Side-chain replacements in a minibinder against a Vibrio protein disulfide oxidoreductase

Target sequence: MVLVTIAVDYYRTRDMPQMDLPALSGKTLDGQWADVIEQSKQAPVIVYFWATWCPACKFVTPTIDWFDGPYNVVGVSTMSGSDARVSRFMTGQDRHFSNINDPKGQRMSQWGITATPTIVIIKDGKIASTTTGVTTPMGLFARLVML

Starting binder: SPLYEFLKRDIGETLRYLVMIKRKFGDKKLLKEIVDKHYPKFLILKEKLENAKTEKEYEKLMEEFYKESFKFPREFIKELRKEERRERRRRRRR

Co-folded model of the target and the binder:
């Protein structure tokens, strides 16, 4: 099971690194600016695609929140309503990671992401790892440290 | 039970990840020691899960597992960054 999961992630990312990624930059809900591709050239960026209505996200978001500090996190909330609605949701859940709201799912679609939660690790402007579904703290950490 | 199946899968994955991390970083004594310190903790969780019978027991084990799953990365990252600083100093002296 674990070896198959790692092999699938490796195969998926190996096929993708030869292509330029779509831009992922914009104003975050806290009023700052994020530029994932440019930031990834200095240190790996954890890109977290999620939604307020996503049941599995309640298990993954605490993990993301913890890694926001030791690592660079940029959330992308999809199809979850207005900036104000998502901001209230995050504040109510005590979540403070940088987040670009994507109410129509356009950014998620441009990246070929079809499910939430999905975690994409970007390094040097390229996808280094992708995981979809419930990812544990150790699962995320292993992907980061084995870069 | 879905919670049981999640715990069974993810404790197993954690043990395998720790083996992989030890293989990559095991030439650094302090990093290897951190892996060796934490690996038995997850073996204990695996054994507790094998002996658990109720959903309340699974919930308690989930809390323990998540708690341990954050402790290892925290400790390992701290020492990894110290080791990276030591390597930079060694290179500058050479």
């Amino acid at each position: 099971m674990v070896l198959v999961t790692i092999a699938v992630d490796y195969y998926r990312t190996r096929d993708m690194p030869q292509m330029d990624l779509p831009a992922l930059s914009g104003k975050t809900l806290d009023g700052q600016w994020a530029d994932v591709i440019e930031q990834s050239k200095q240190a790996p960026v954890i890109v977290y695609f999620w939604a307020t209505w996503c049941p599995a996200c309640k298990f993954v978001t605490p993990t993301i929140d913890w890694f926001d500090g030791p690592y660079n996190v940029v959330g992308v909330s999809t199809m979850s309503g207005s900036d104000a609605r998502v901001s209230r949701f995050m504040t109510g859940q005590d979540r403070h990671f940088s987040n670009i709201n994507d109410p129509k799912g356009q950014r998620m679609s441009q990246w070929g992401i079809t499910a939430t939660p999905t975690i994409v690790i970007i390094k040097d402007g390229k996808i280094a790892s992708t995981t979809t579904g419930v990812t544990t703290p150790m699962g995320l950490f292993a992907r980061l440290v084995m870069l | 039970s879905p919670l049981y199946e999640f715990l069974k899968r993810d404790i197993g994955e954690t043990l395998r990840y720790l083996v992989m991390i030890k293989r990559k970083f095991g030439d650094k004594k302090l990093l290897k020691e951190i892996v060796d310190k934490h690996y038995p903790k997850f073996l204990i969780l695996k054994e507790k899960l094998e002996n658990a019978k109720t959903e309340k027991e699974y919930e308690k084990l989930m809390e323990e597992f998540y708690k341990e799953s954050f402790k290892f990365p925290r400790e390992f990252i701290k020492e990894l960054r110290k080791e990276e600083r030591r390597e930079r100093r060694r290179r500058r002296r050479r």

All structures, and all judgments of whether binding rose, fell or held, were computed rather than measured.

(1) When introduced into the starting binder, K24M and F72A were predicted to impair binding severely. K24, in the binder's first helix, had hydrogen-bonded to the backbone of target V145 and L147; methionine, which cannot donate such bonds, kept only the contact with target M146. In the third helix, F72 had rested against target M138 and F141, whereas alanine just grazed M138. Either loss could have contributed. The starting binder remained the parent, the best design so far.

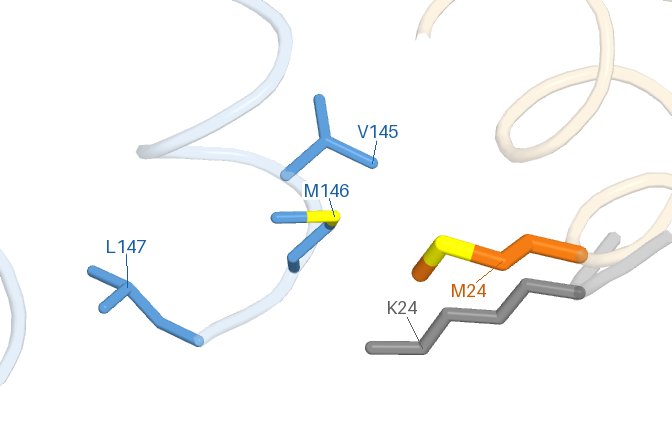
K24M beside target V145, M146 and L147, with the old side chain gray, the new one orange and target residues blue. Throughout, dashed lines are the polar contacts of just the one model drawn; only those that persist from model to model count as bonds in the text.

(2) The design with F6L and F70Y was a stronger predicted binder than the parent. Leucine gave up the contacts of F6 with target V134 and T136, although binder F65 now reached T136. Tyrosine retained the packing of F70 against target T63, W66 and P137, and added hydrogen bonds to the side chain and backbone of T63. The hydroxyl may have helped, but the replacements were not tested separately. Both were carried forward.

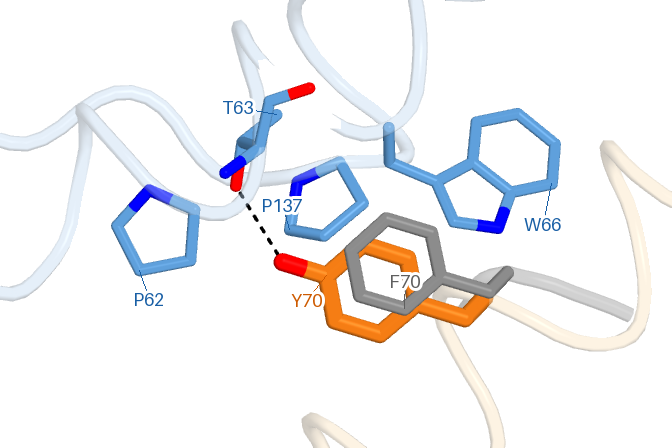
F70Y with target P62, T63, W66 and P137.

(3) Once P73F and R81Y were introduced, the binder was predicted to bind far more loosely. P73, in the third helix, had nestled among target W66, M138 and F141; phenylalanine reached target F67 but left M138. Tyrosine lost the hydrogen bond from R81 to the backbone of target P70. An ill-fitting ring, the missing bond or both may have been responsible, and the parent was retained.

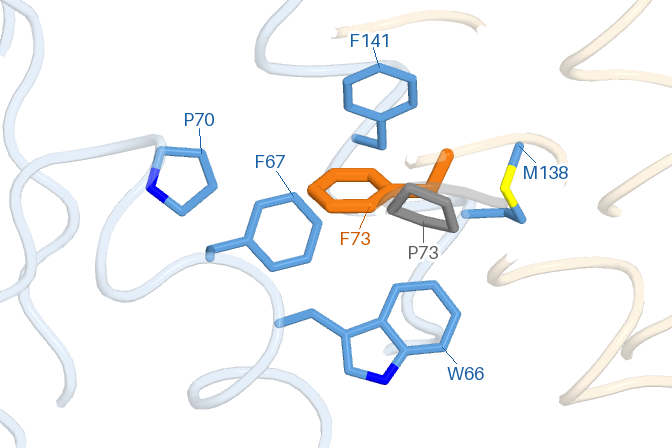
P73F with target W66, F67, P70, M138 and F141.

(4) Together, F72L and P73N were predicted to weaken binding greatly and were discarded. The binder could not be placed reliably on the target, so its new contacts were unknown. Both original residues had lain against target M138 and F141, where a polar asparagine amide would plausibly be costly to bury.

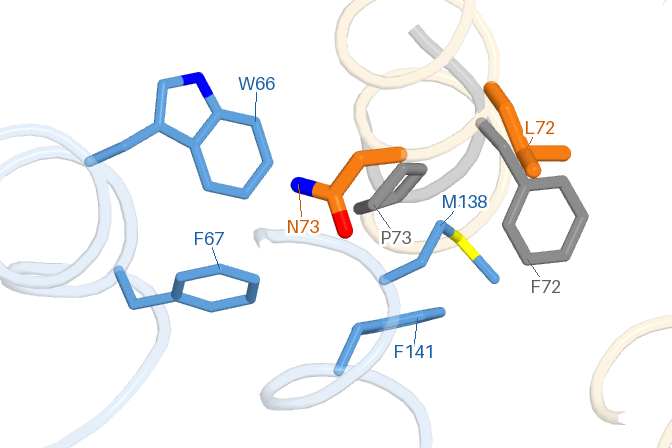
P73N and F72L, laid onto the parent's pose, with target W66, F67, M138 and F141.

(5) The Y70I design was a weaker binder than the parent in the prediction and was not kept. Isoleucine still touched target W66 and P137 but lost both the packing and the hydrogen bonds with target T63. A short, branched side chain probably covered this surface less well than an aromatic ring.

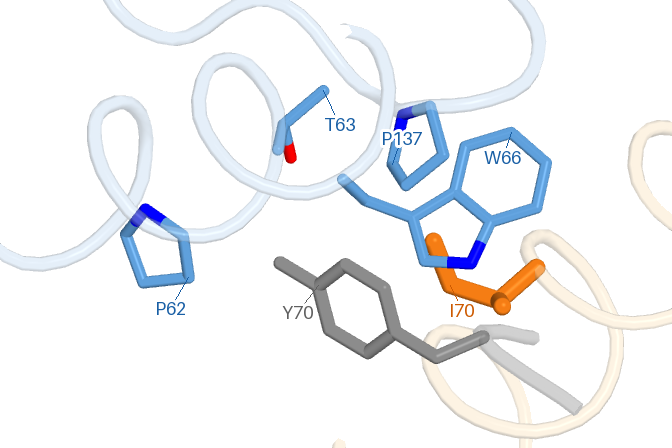
Y70I with target P62, T63, W66 and P137.

(6) With Y70Q and F72E in place, the binder was expected to hold the target far more loosely, and the parent stood. No dependable binding geometry emerged. The pair removed rings that had covered target W66, P137, M138 and F141, and an amide and a carboxylate were presumably poor partners for that nonpolar surface.

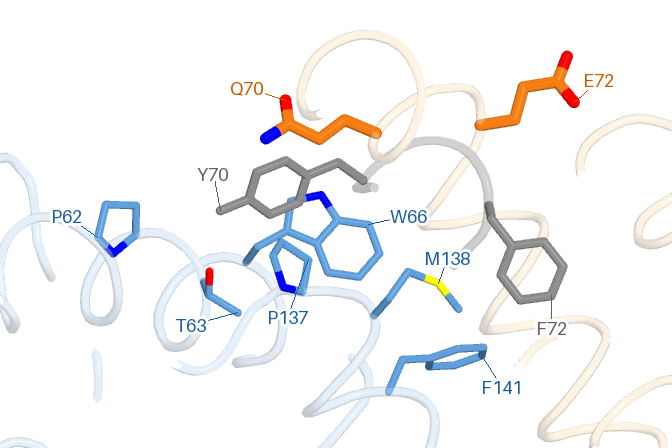
Y70Q and F72E, laid onto the parent's pose, with target P62, T63, W66, P137, M138 and F141.

(7) Introduced alone, P73A sharply impaired predicted binding and was dropped. Alanine stayed near target W66 and F141 but no longer reached M138, and binder L18 and F25 lost their contacts with target M138 and V145, respectively. Although alanine usually suits a helix better than proline, its methyl group apparently filled too little of this site.

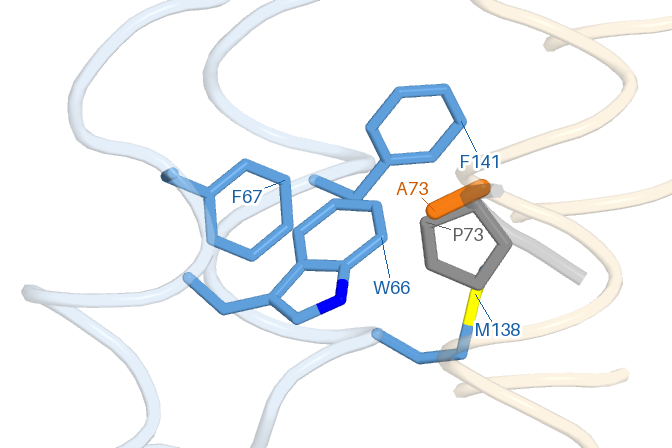
P73A with target W66, F67, M138 and F141.

(8) The design carrying I21M and Y66L was a much weaker predicted binder and was set aside. In the first helix, I21 had touched target V145, and methionine extended this contact to M138, F141 and A142. In the third, binder Y66 had lain against target P137, whereas leucine met T136 instead. Losing the ring against the proline or crowding by methionine might have mattered, but the contacts did not settle the cause.

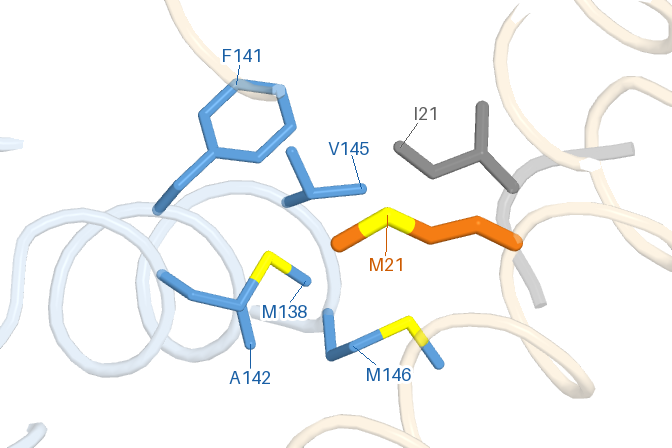
I21M with target M138, F141, A142, V145 and M146.

(9) Once I77V was introduced, the modelled binding became looser, so isoleucine was kept. Late in the third helix, I77 had spanned target W66, P70 and F141, while valine reached only F141. The side chains differ by one carbon, suggesting that reach mattered here as well as hydrophobicity.

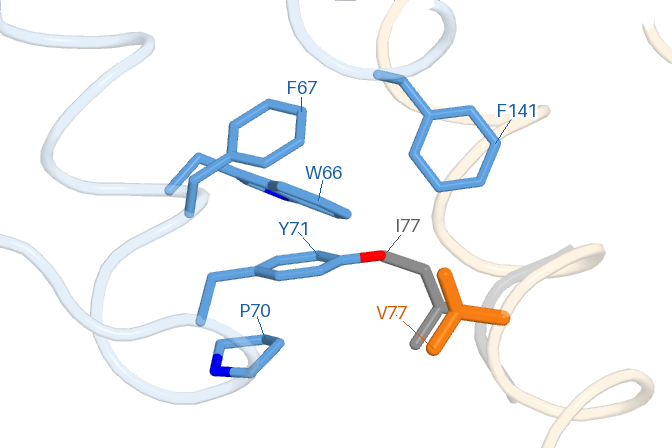
I77V with target W66, F67, P70, Y71 and F141.

(10) When introduced into the parent, E63K and P73I were predicted to improve binding. Binder position 63 made no lasting target contact with either side chain. Isoleucine kept the proline's contacts with target W66, M138 and F141 and added F67 and P137. Binder Y17 gained a hydrogen bond to target R143, while binder Y70 lost its packing and backbone hydrogen bond with target T63. Fuller nonpolar packing at position 73 was the likelier explanation, though the charge reversal could have contributed. This design became the parent.

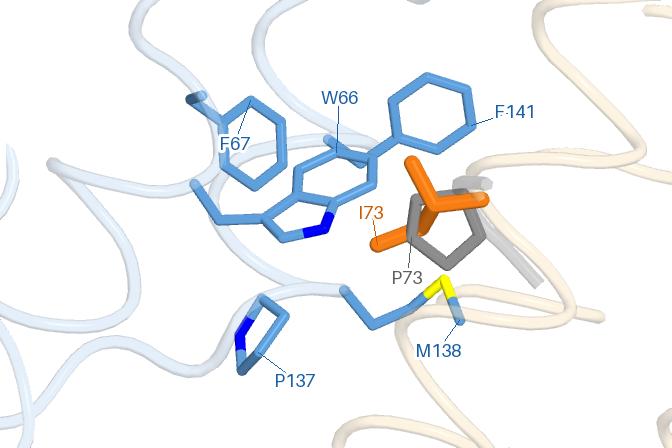
P73I with target W66, F67, P137, M138 and F141.

(11) The K24R design was comparable to the parent in predicted binding and was not adopted. Arginine remained against target M146 but lacked the lysine's hydrogen bond to the backbone of V145. That bond therefore seemed dispensable, at least with a long, basic side chain in place.

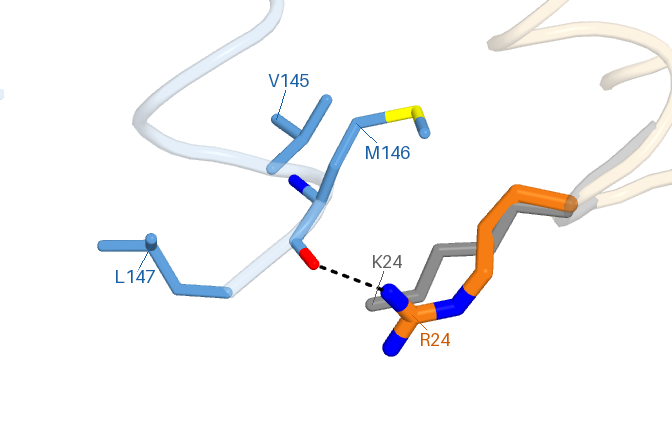
K24R, with the parent laid onto the new pose, beside target V145, M146 and L147.

(12) With F72L alone, the binder was predicted to bind much as before, and the parent was unchanged. Leucine held target M138 but not F141, while binder I77 picked up target W66 and P70. A ring thus appeared unnecessary at position 72. This pointed to P73N as the main liability in design 4, although that design had a different parent.

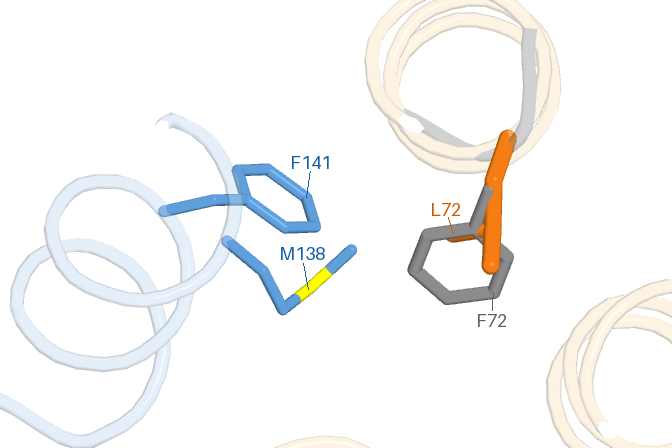
F72L with target M138 and F141.

(13) Introducing Y66F had little effect on predicted binding, and tyrosine was retained. Phenylalanine lay against target P137 just as tyrosine had, suggesting that the ring made this contact without help from the hydroxyl. Aromatic faces commonly pair well with proline.

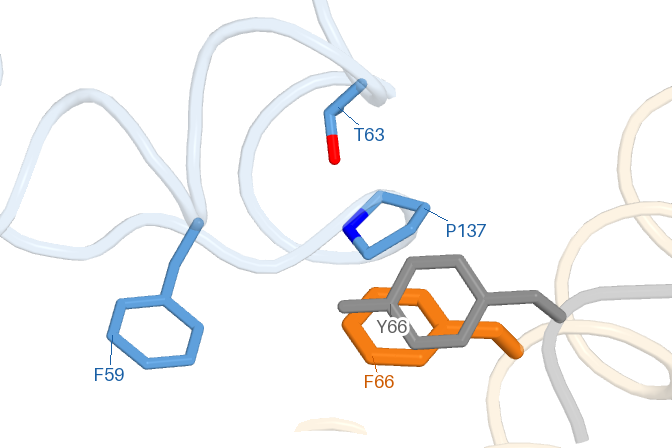
Binder Y66F with target F59, T63 and P137.

(14) The design with I73L roughly matched the parent in computed binding and did not replace it. Leucine preserved the contacts with target W66, F67, P137 and F141. It lost M138, which binder I21 now touched. The site seemed to accept an aliphatic side chain of this size with either branching pattern.

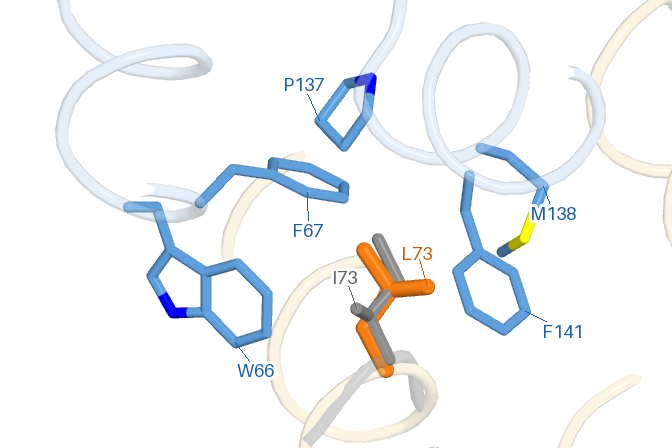
I73L, with the parent laid onto the new pose, among target W66, F67, P137, M138 and F141.

(15) Once E13K was introduced, the binder was predicted to bind more tightly. E13, in the first helix, had made no persistent target contact, whereas lysine lay against target T5. Binder D10 gained a hydrogen bond to target T136, although binder Y17 lost its bond to R143. The longer side chain or the reversed charge may have helped seat this helix, but no salt bridge to the target appeared. The replacement was carried forward.

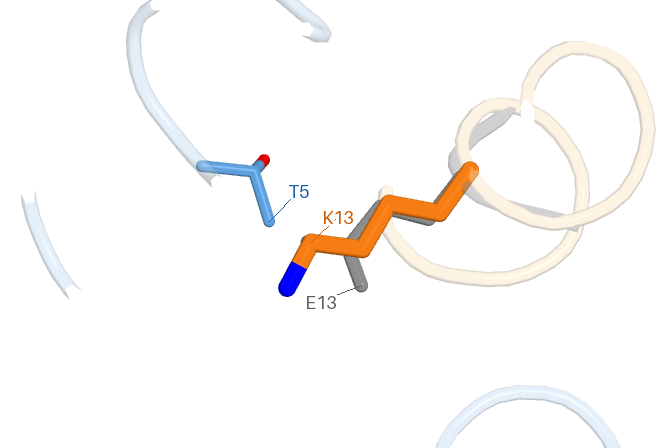
E13K, with the parent laid onto the new pose, beside target T5.

(16) When introduced into this parent, I73G was predicted to impair binding severely and was rejected. No trustworthy complex could be modelled. Glycine removed the side chain that had bridged target W66, F67, P137, M138 and F141, probably leaving a cavity and perhaps also loosening the helix.

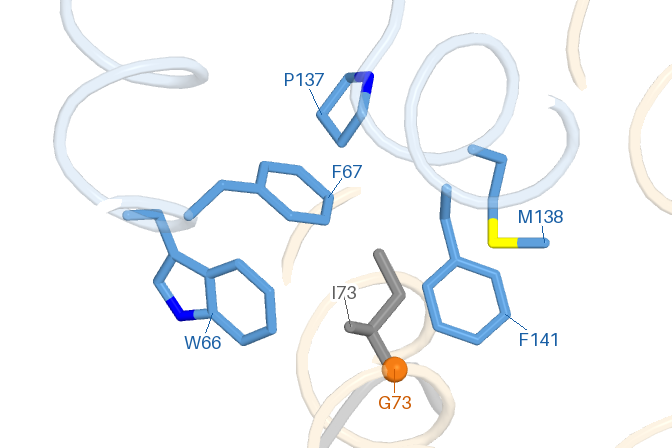
I73G with target W66, F67, P137, M138 and F141.

(17) The design with R9E and F25A, both in the first helix, was a predicted binder of about the parent's strength and was not adopted. Glutamate lost the hydrogen bond from R9 to the backbone of target V134, and alanine gave up the marginal contact of F25 with target V145. Binder L3 newly touched target P55, A56 and F59, which may have offset these losses.

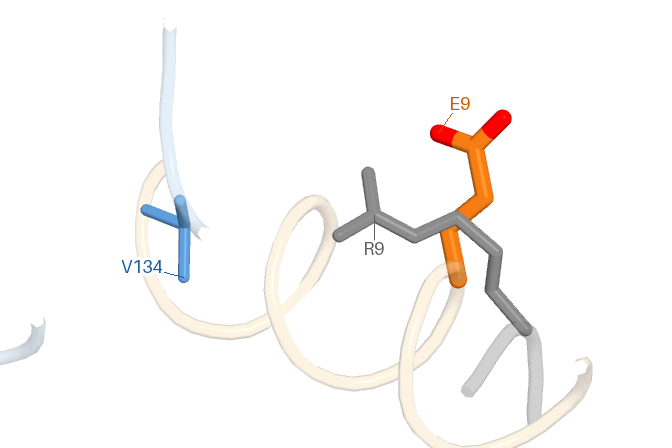
R9E with target V134.

Design 15 was the best overall, carrying F6L, E13K, E63K, F70Y and P73I. Its interface was modelled with confidence, and its predicted binding was far better than that of the starting binder.

Final binder: SPLYELLKRDIGKTLRYLVMIKRKFGDKKLLKEIVDKHYPKFLILKEKLENAKTEKEYEKLMKEFYKESYKFIREFIKELRKEERRERRRRRRR

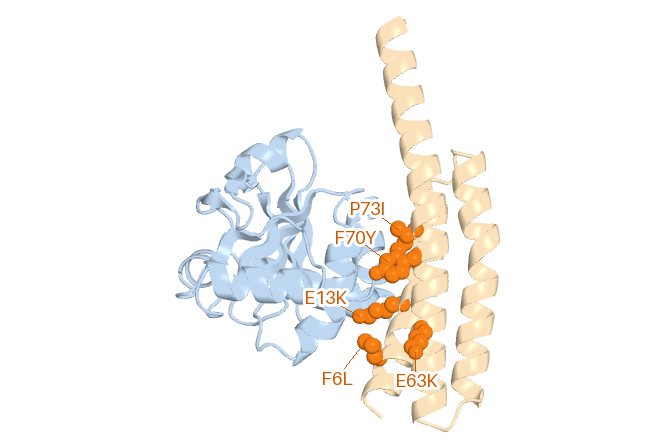
The final complex, with the target pale blue, the binder pale orange and side chains that differ from the start as orange spheres.

The predictions favored close nonpolar packing of the binder's third helix against target W66, F67, P137, M138 and F141. Binder position 73 was central and preferred isoleucine or leucine. Alanine and glycine there were strongly disfavored, as were the paired replacements containing asparagine or phenylalanine. Around it, the models favored tyrosine over isoleucine at binder position 70, isoleucine over valine at 77, either tyrosine or phenylalanine at 66, and either phenylalanine or leucine at 72. Designs that shortened these side chains substantially, or put glutamine and glutamate at 70 and 72, fared poorly.

Along the first helix, binder T14, Y17, L18, M20 and I21 covered the target surface from M138 to M146, though none was tested alone. At the edges, the predictions favored lysine over glutamate at binder position 13, accepted lysine or arginine at 24, and tolerated the joint loss of R9 and F25. Individual hydrogen bonds came and went without consistently tracking predicted binding, so the models gave more support to filling the hydrophobic patch than to preserving any one polar contact.